Designing a minibinder against the toxin CcdB

The target is CcdB from Enterobacterales: MSQFDVYRNPSVKSNPLWPYYLIIQHDYFEDLSTRLVVPLVSKNDLSLNQKRITPLVNVNGADYYVFTPAMTFLDAKKINKMDFVCNVTASRSEIISAFDALLTNT

The starting binder is: GPKVIILPYEPYLEFDEEEEKLVDLIADEIEKIADNLSDEEIKERVKKKFKEKLNIDIDVIIYKKKDGDIFLQVFPKGEMPIGYKNYLN

This is the structural model for those sequences.
């Protein structure tokens, strides 16, 4: 698992709301037992008001908001490689800019 | 009517099996009346049901999908993140 990997949310109760999550932690810190993650929310399911901190990424041809306010961590051992979907490094600039805005208002 | 789904406060986690049965019963009860209630009325009814059936004081975040389905994320009282509504809907 690597930075900007997208995984399926395995929770059958919450995945209709948050179908995927995104790893934001840099690979240099892969020896940590935890991974910082952010939920993805379908653009077709919710309308978000603050797009500065919720940029869009494309997953399987559909647009998803990166909902940075709900950043959390997961136990790395509970991240199942069979749930891997894609990597969105192509959106790195937008994702990092959203965290700059959230963390420093810049 | 719309489906009502109650979520635990930790993302990507699920209730244990015994808790899930009680939570699902509460969700079913709210589902029957949700069409006639405002968001705030739904939150107050959920808080009341958790107190009655589980003896737990909670706070609630509501997410309404465009298809009408309602997700209720429940937190122990005083542990709900604040300001999320400024970025929802």
């Amino acid at each position: 698992m690597s930075q900007f990997d997208v995984y399926r949310n395995p929770s059958v109760k919450s995945n209709p709301l948050w179908p995927y999550y995104l790893i934001i932690q840099h690979d240099y810190f892969e020896d940590l037992s935890t991974r910082l993650v952010v939920p993805l929310v379908s653009k077709n399911d919710l309308s978000l008001n603050q797009k500065r901190i919720t940029p869009l990424v494309n997953v399987n041809g559909a647009d998803y908001y990166v909902f940075t306010p709900a950043m959390t961590f997961l136990d790395a051992k509970k991240i199942n490689k069979m749930d891997f979907v894609c990597n969105v490094t192509a959106s790195r600039s937008e994702i990092i800019s959203a965290f700059d805005a959230l963390l420093t208002n810049t | 009517g719309p489906k009502v789904i109650i979520l635990p406060y930790e993302p990507y986690l699920e209730f244990d099996e015994e808790e899930e049965k009680l939570v699902d019963l509460i969700a079913d009860e709210i589902e029957k009346i949700a069409d006639n209630l405002s968001d705030e009325e739904i939150k107050e009814r959920v808080k009341k049901k958790f107190k009655e059936k589980l003896n737990i004081d909670i706070d609630v975040i509501i997410y309404k999908k465009k298809d009408g389905d309602i997700f209720l994320q429940v937190f122990p009282k005083g542990e709900m993140p604040i300001g999320y509504k400024n970025y929802l809907n």

Every structure and every effect on binding described here is predicted by computer, not measured.

Round 1 uses the starting binder as the template, the best design so far. What follows from the binder replacements F71→M/Q73→F/Y84→M/K85→G? F71 rests on target P16 and L17, and Y84 on target P69 and A70, hydrogen-bonding to the P69 backbone. Q73 and K85 have no lasting contacts.

Result: Predicted binding is far weaker, and no reliable complex emerges. Losing the aromatic rings is a plausible cause, though no replacement is tested alone.

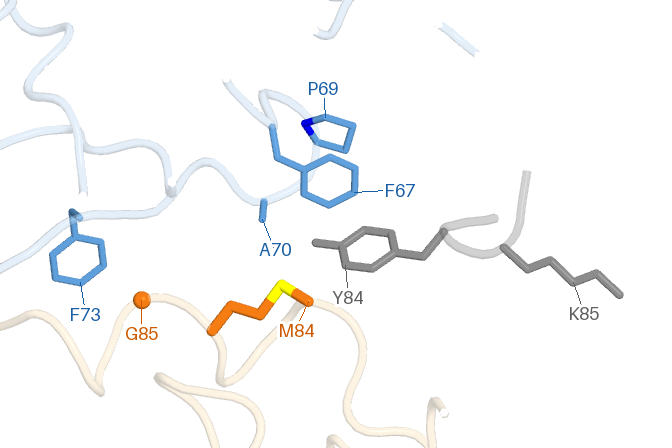
Y84→M/K85→G overlaid on the template's pose near target F67, P69, A70 and F73, with old side chains gray, new ones orange and target residues blue. Each close-up shows one of several predicted models, with close polar atoms joined by dashes; only those that persist from model to model count as bonds in the text.

In round 2, what does L7→I do on its own? Binder L7 lies against target K13 and S14.

Result: Predicted affinity is essentially unchanged, and the template stays. I7 keeps the same partners, suggesting that either aliphatic shape fits. Binder P11 gains target F73, while binder Y12 loses target N9, Y21 and L74.

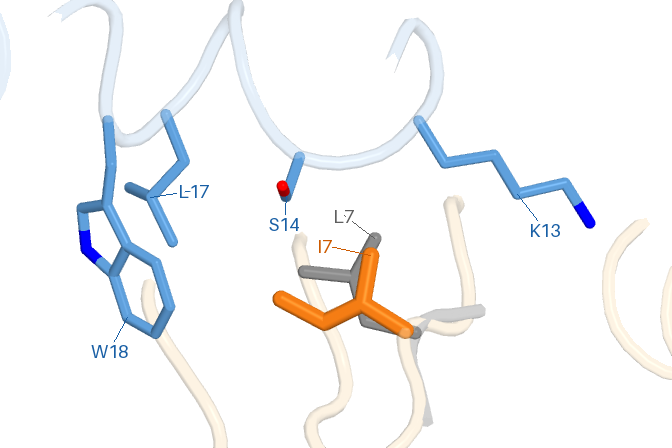
L7→I beside target K13, S14, L17 and W18.

How does L7→I/Q73→E fare in round 3? Binder L7 contacts target K13 and S14, while Q73 has no regular partner.

Result: The variant performs about like the template in silico and is not kept. Contacts shift much as in round 2, and binder Y87 also reaches target P69. E73 finds no partner, which may explain why its charge matters little.

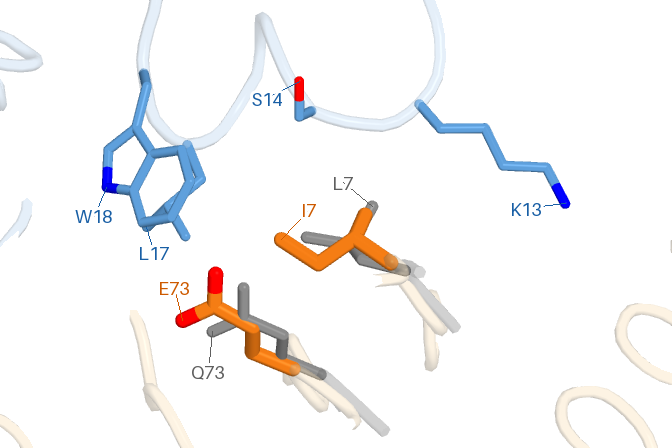
L7→I/Q73→E with target K13, S14, L17 and W18.

Round 4 tries L7→I/Y9→F/E20→D; what happens? Binder L7 touches target K13 and S14, Y9 makes no sustained contact, and E20 both leans on K13 and forms a salt bridge with it.

Result: Predicted binding is stronger, and this becomes the template. I7 keeps its contacts, F9 remains unengaged, and the shorter D20 retains the salt bridge. Since L7→I alone was neutral, the gain probably involves the other replacements, but the contacts do not explain it.

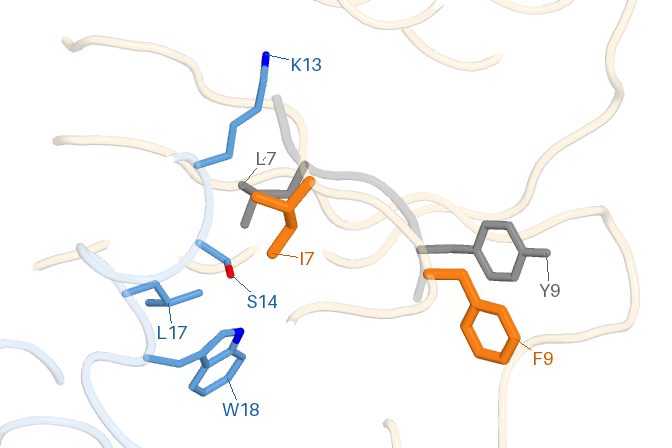
L7→I/Y9→F near target K13, S14, L17 and W18.

What comes of F50→I/K65→L/Q73→E/N86→L in round 5? Binder K65 lies against target D45, forms a salt bridge with it and hydrogen-bonds to the backbone of target P16. The other old residues have no consistent target contacts.

Result: The modelled interaction gets stronger, and all four replacements are carried forward. The binder shifts: L65 meets target D45 and L46, L86 reaches target L102, and E73 grazes target W18, while I50 stays uninvolved. Binder F9 now sits on target A70 and T72, and the backbone of binder E10 hydrogen-bonds to T72, although binder P11 and Y12 lose contacts. New hydrophobic packing may outweigh the lost salt bridge, but the credit cannot be divided.

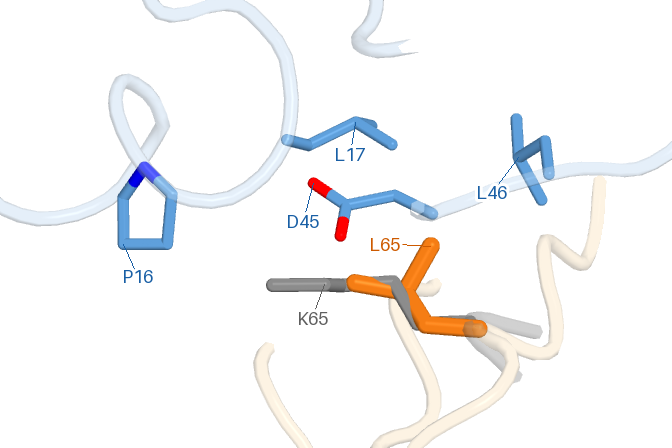
K65→L among target P16, L17, D45 and L46.

For round 6, what is the effect of F71→V/Y84→V/Y87→T? Binder F71 covers target P16 and L17, Y84 covers P69 and A70, and Y87 covers L48, F67 and P69.

Result: The variant underperforms badly in silico. V71 retains only target L17. V84 adds target F67, and T87 exchanges target L48 for Q50 and a backbone hydrogen bond with N49, but binder F9 and E10 lose their hold on target T72. Small branched side chains probably cannot supply the surface that the rings did.

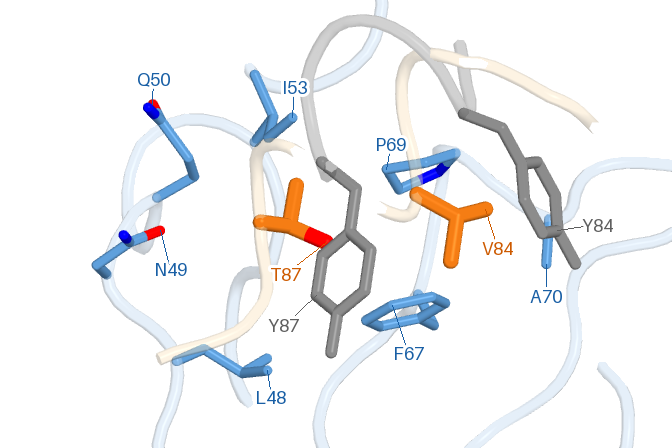
Y84→V/Y87→T with target L48, N49, Q50, I53, F67, P69 and A70.

Where does K64→F/F71→D lead in round 7? Binder K64 only brushes target D45 and L46, whereas F71 sits on target P16 and L17.

Result: Predicted affinity is much lower, with no trustworthy docking. A carboxylate facing nonpolar proline and leucine is likely costly, though F64 may contribute.

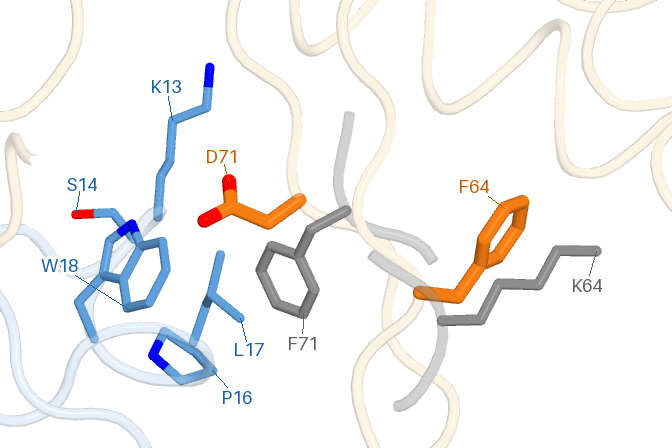
K64→F/F71→D superimposed on the template's pose, with target K13, S14, P16, L17 and W18.

Round 8 brings P11→G/Y63→I/L86→N; how does it compare? Binder P11 contacts target F73, Y63 spans target L17, W18 and F67, and L86 meets target L102.

Result: Predicted binding is weaker. G11 skims target T72 and F73, I63 keeps L17 but trades W18 and F67 for L46, and N86 leaves L102 for a faint contact with N49. Reduced hydrophobic coverage may be responsible, despite added contacts elsewhere.

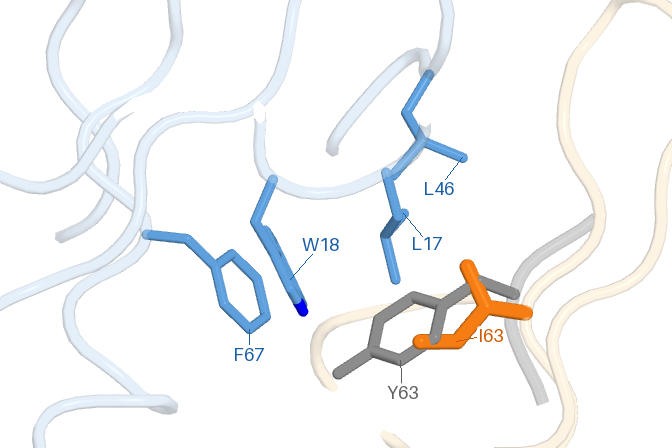
Y63→I beside target L17, W18, L46 and F67.

In round 9, what does the single replacement F71→I do? The binder's ring lies over target P16 and L17.

Result: The modelled interaction gets far weaker, and no dependable binding arrangement is found. Hydrophobicity alone is evidently insufficient here, and the ring's size or flat shape probably matters. This fits the earlier variants carrying methionine, valine or aspartate at this position.

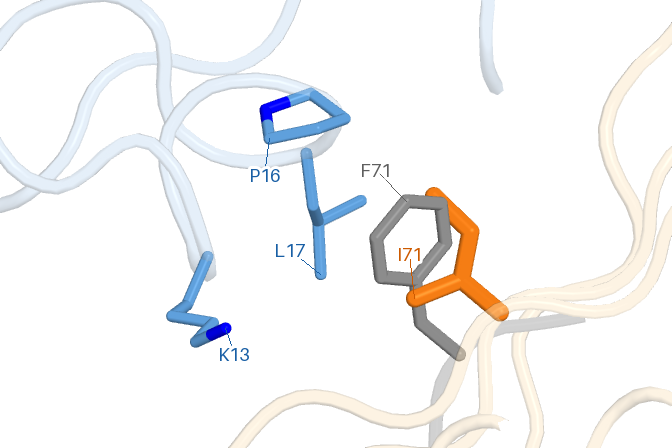
F71→I near target K13, P16 and L17.

What about D24→Y in round 10? Binder D24, on the first helix, forms a salt bridge with target K13.

Result: Predicted affinity drops sharply. Y24 makes no stable contact, binder I7 slips from target K13 toward L17, and binder E10 loses its backbone bond to target T72. The acid probably helps anchor the lysine, which neutral tyrosine cannot do through charge.

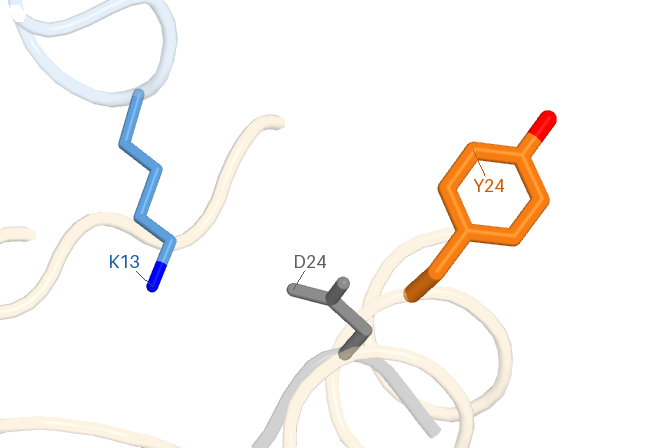
D24→Y and target K13.

How does round 11, I7→L/L65→T/K66→E/Y84→F, turn out? Binder I7 touches target K13 and S14, L65 touches D45 and L46, and Y84 touches P69 and A70. Binder K66 runs along target N44 to L46, hydrogen-bonding to the backbones of K43 and D45.

Result: It underperforms by a wide margin in silico, and its placement is uncertain. Leucine at 7 was tolerated earlier. Repulsion between E66 and target D45, or reduced packing from T65, is a likelier cause, though neither is isolated.

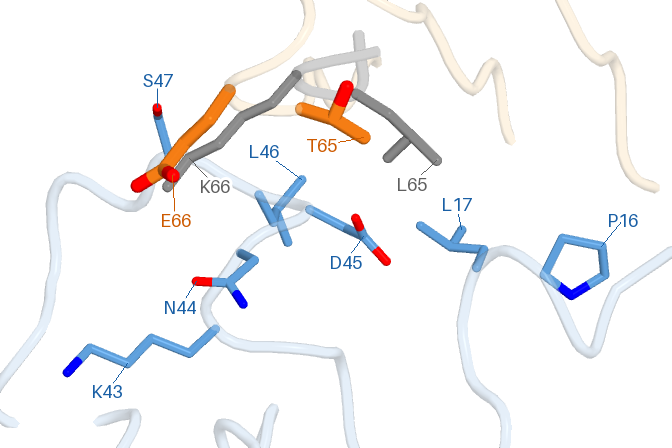
L65→T/K66→E with target P16, L17 and K43 through S47.

What does I6→V/F9→Y/D20→Y/E73→S produce in round 12? The backbone of binder I6 hydrogen-bonds to target K13, with which D20 forms a salt bridge. Binder F9 contacts target A70 and T72, and E73 lightly touches target W18.

Result: Predicted binding is much weaker, without a credible complex. Removing an acid beside K13 echoes round 10, but the other replacements could share the blame.

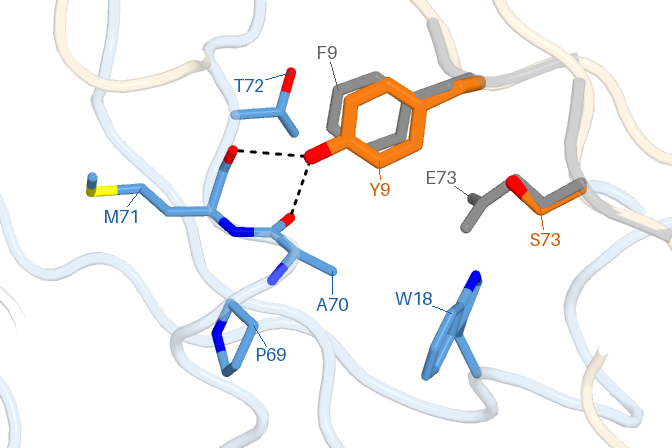
F9→Y/E73→S near target W18, P69, A70, M71 and T72.

Round 13 tests Y63→F; what does removing the hydroxyl do? Binder Y63 lies against target L17, W18 and F67.

Result: Predicted affinity is higher, and the variant becomes the template. F63 keeps the same partners, while binder Y84 gains target F67 and the backbone of binder Y87 hydrogen-bonds to target Q50. This greasy patch probably suits a ring with no polar group to bury.

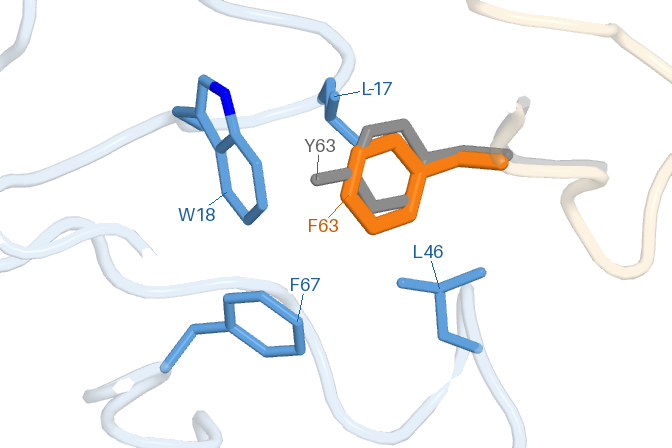
Y63→F among target L17, W18, L46 and F67.

In round 14, what follows from K64→F/L86→F? Binder K64 is in marginal contact with target D45 and L46, and L86 rests on target L102.

Result: The modelled interaction gets much weaker, and the binder has no well-defined position. F86 may be too bulky, but F64 also appeared in round 7's large loss, so either could be responsible.

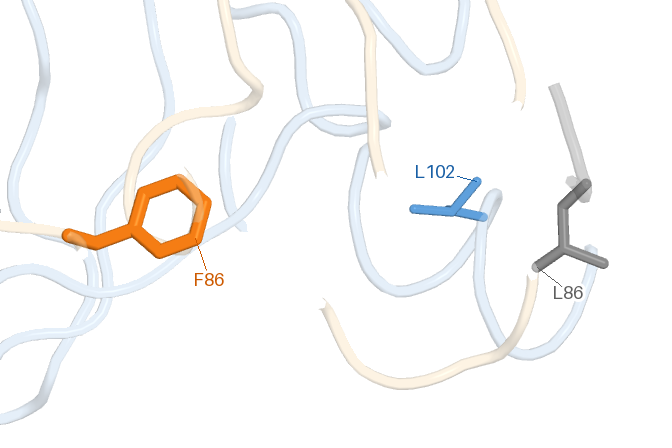
L86→F overlaid on the template's pose beside target L102.

How does I7→R/L65→Y perform in round 15? Binder I7 adjoins target K13 and S14, and L65 adjoins target D45 and L46.

Result: Predicted affinity is far lower, and no convincing complex forms. Arginine could repel K13, and tyrosine could crowd the space by L46; both explanations remain inferences.

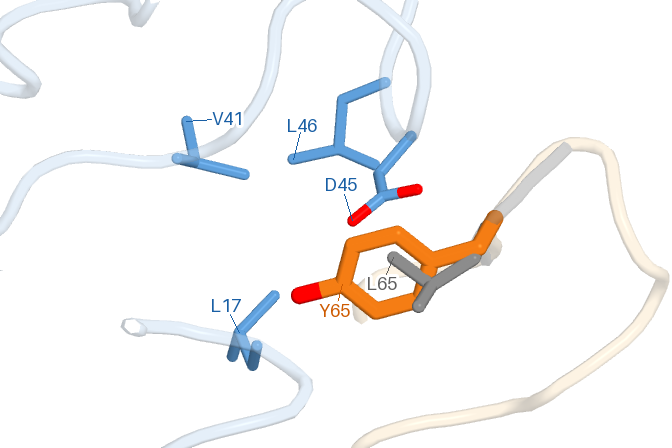
L65→Y placed on the template's pose, with target L17, V41, D45 and L46.

What is the outcome of F63→L/F71→I/E73→F in round 16? Binder F63 covers target L17, W18 and F67, F71 covers P16 and L17, and E73 now hydrogen-bonds to W18.

Result: The variant greatly underperforms in silico and cannot be placed reliably. F71→I alone caused a large loss in round 9, so little can be learned about its companions.

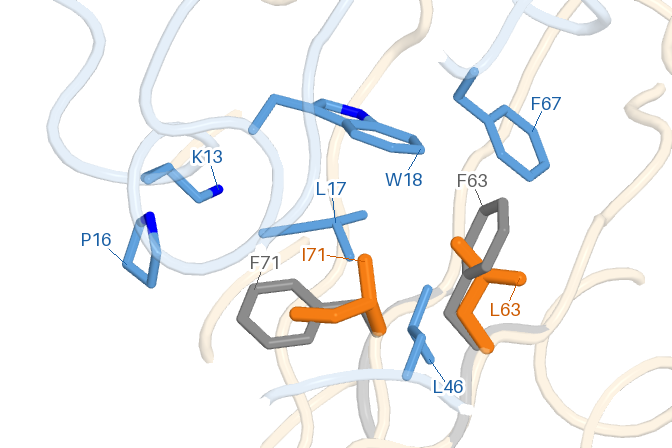
F63→L/F71→I superimposed on the template's pose near target K13, P16, L17, W18, L46 and F67.

What does I5→T/P11→G do in round 17? Binder I5 just reaches target K13, and P11 lies on target F73.

Result: The variant outperforms the template in silico and is kept. T5 still grazes target K13, and G11 skims T72 and F73. Binder E10 settles onto target T72 and L74, while binder Y87 loses its hydrogen bond to target Q50. Glycine may let the loop relax, though T5 could contribute. This suggests that round 8's loss came from its replacements at 63 or 86.

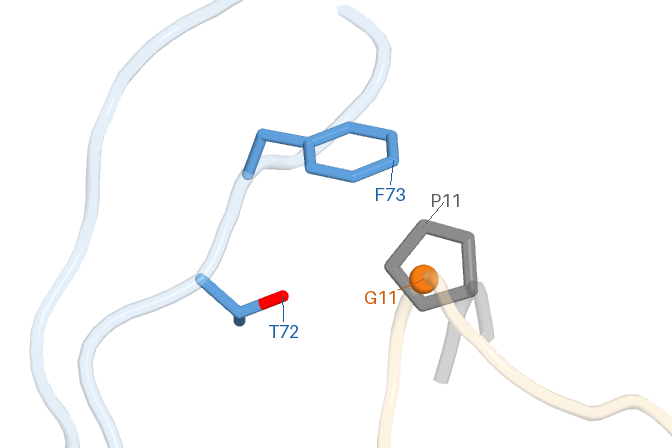
P11→G beside target T72 and F73.

The best design combines rounds 4, 5, 13 and 17, with a confidently modelled interface and far stronger predicted binding than the start: GPKVTIIPFEGYLEFDEEEDKLVDLIADEIEKIADNLSDEEIKERVKKKIKEKLNIDIDVIIFKLKDGDIFLEVFPKGEMPIGYKLYLN

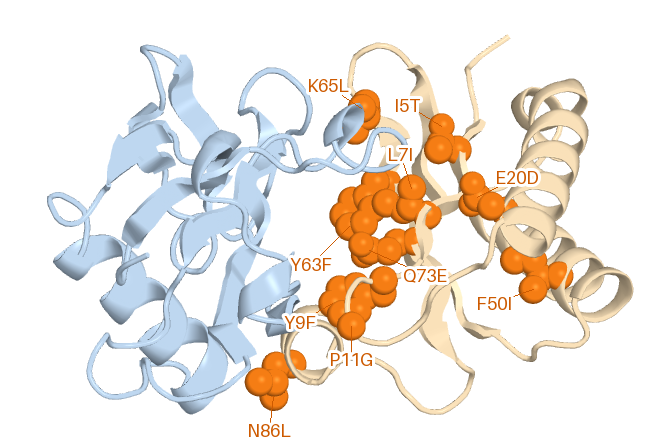
The final complex, target pale blue and binder pale orange, with side chains that differ from the start as orange spheres.

The predictions favor a binder with phenylalanine at 71, over target P16 and L17, and at 63, over target L17, W18 and F67. They also favor acids at binder 20 and 24 facing target K13, with leucine or isoleucine at 7 alongside. The support is clearest for 63, 71 and 24, each tested alone.

On evidence from combined replacements, the predictions favor binder L65 and K66 along target K43 to S47, tyrosines at 84 and 87 around target F67 and P69, and L86 against target L102. Binder F9 and E10, followed by glycine, cover target A70, T72 and L74, while binder E73 hydrogen-bonds to target W18.

The predictions argue against a non-aromatic residue at binder 71 and against exchanging the acids near target K13 for tyrosine. More tentatively, they discourage arginine at 7, an acid at 66, small side chains at 84 and 87, and bulky rings at 64, 65 or 86.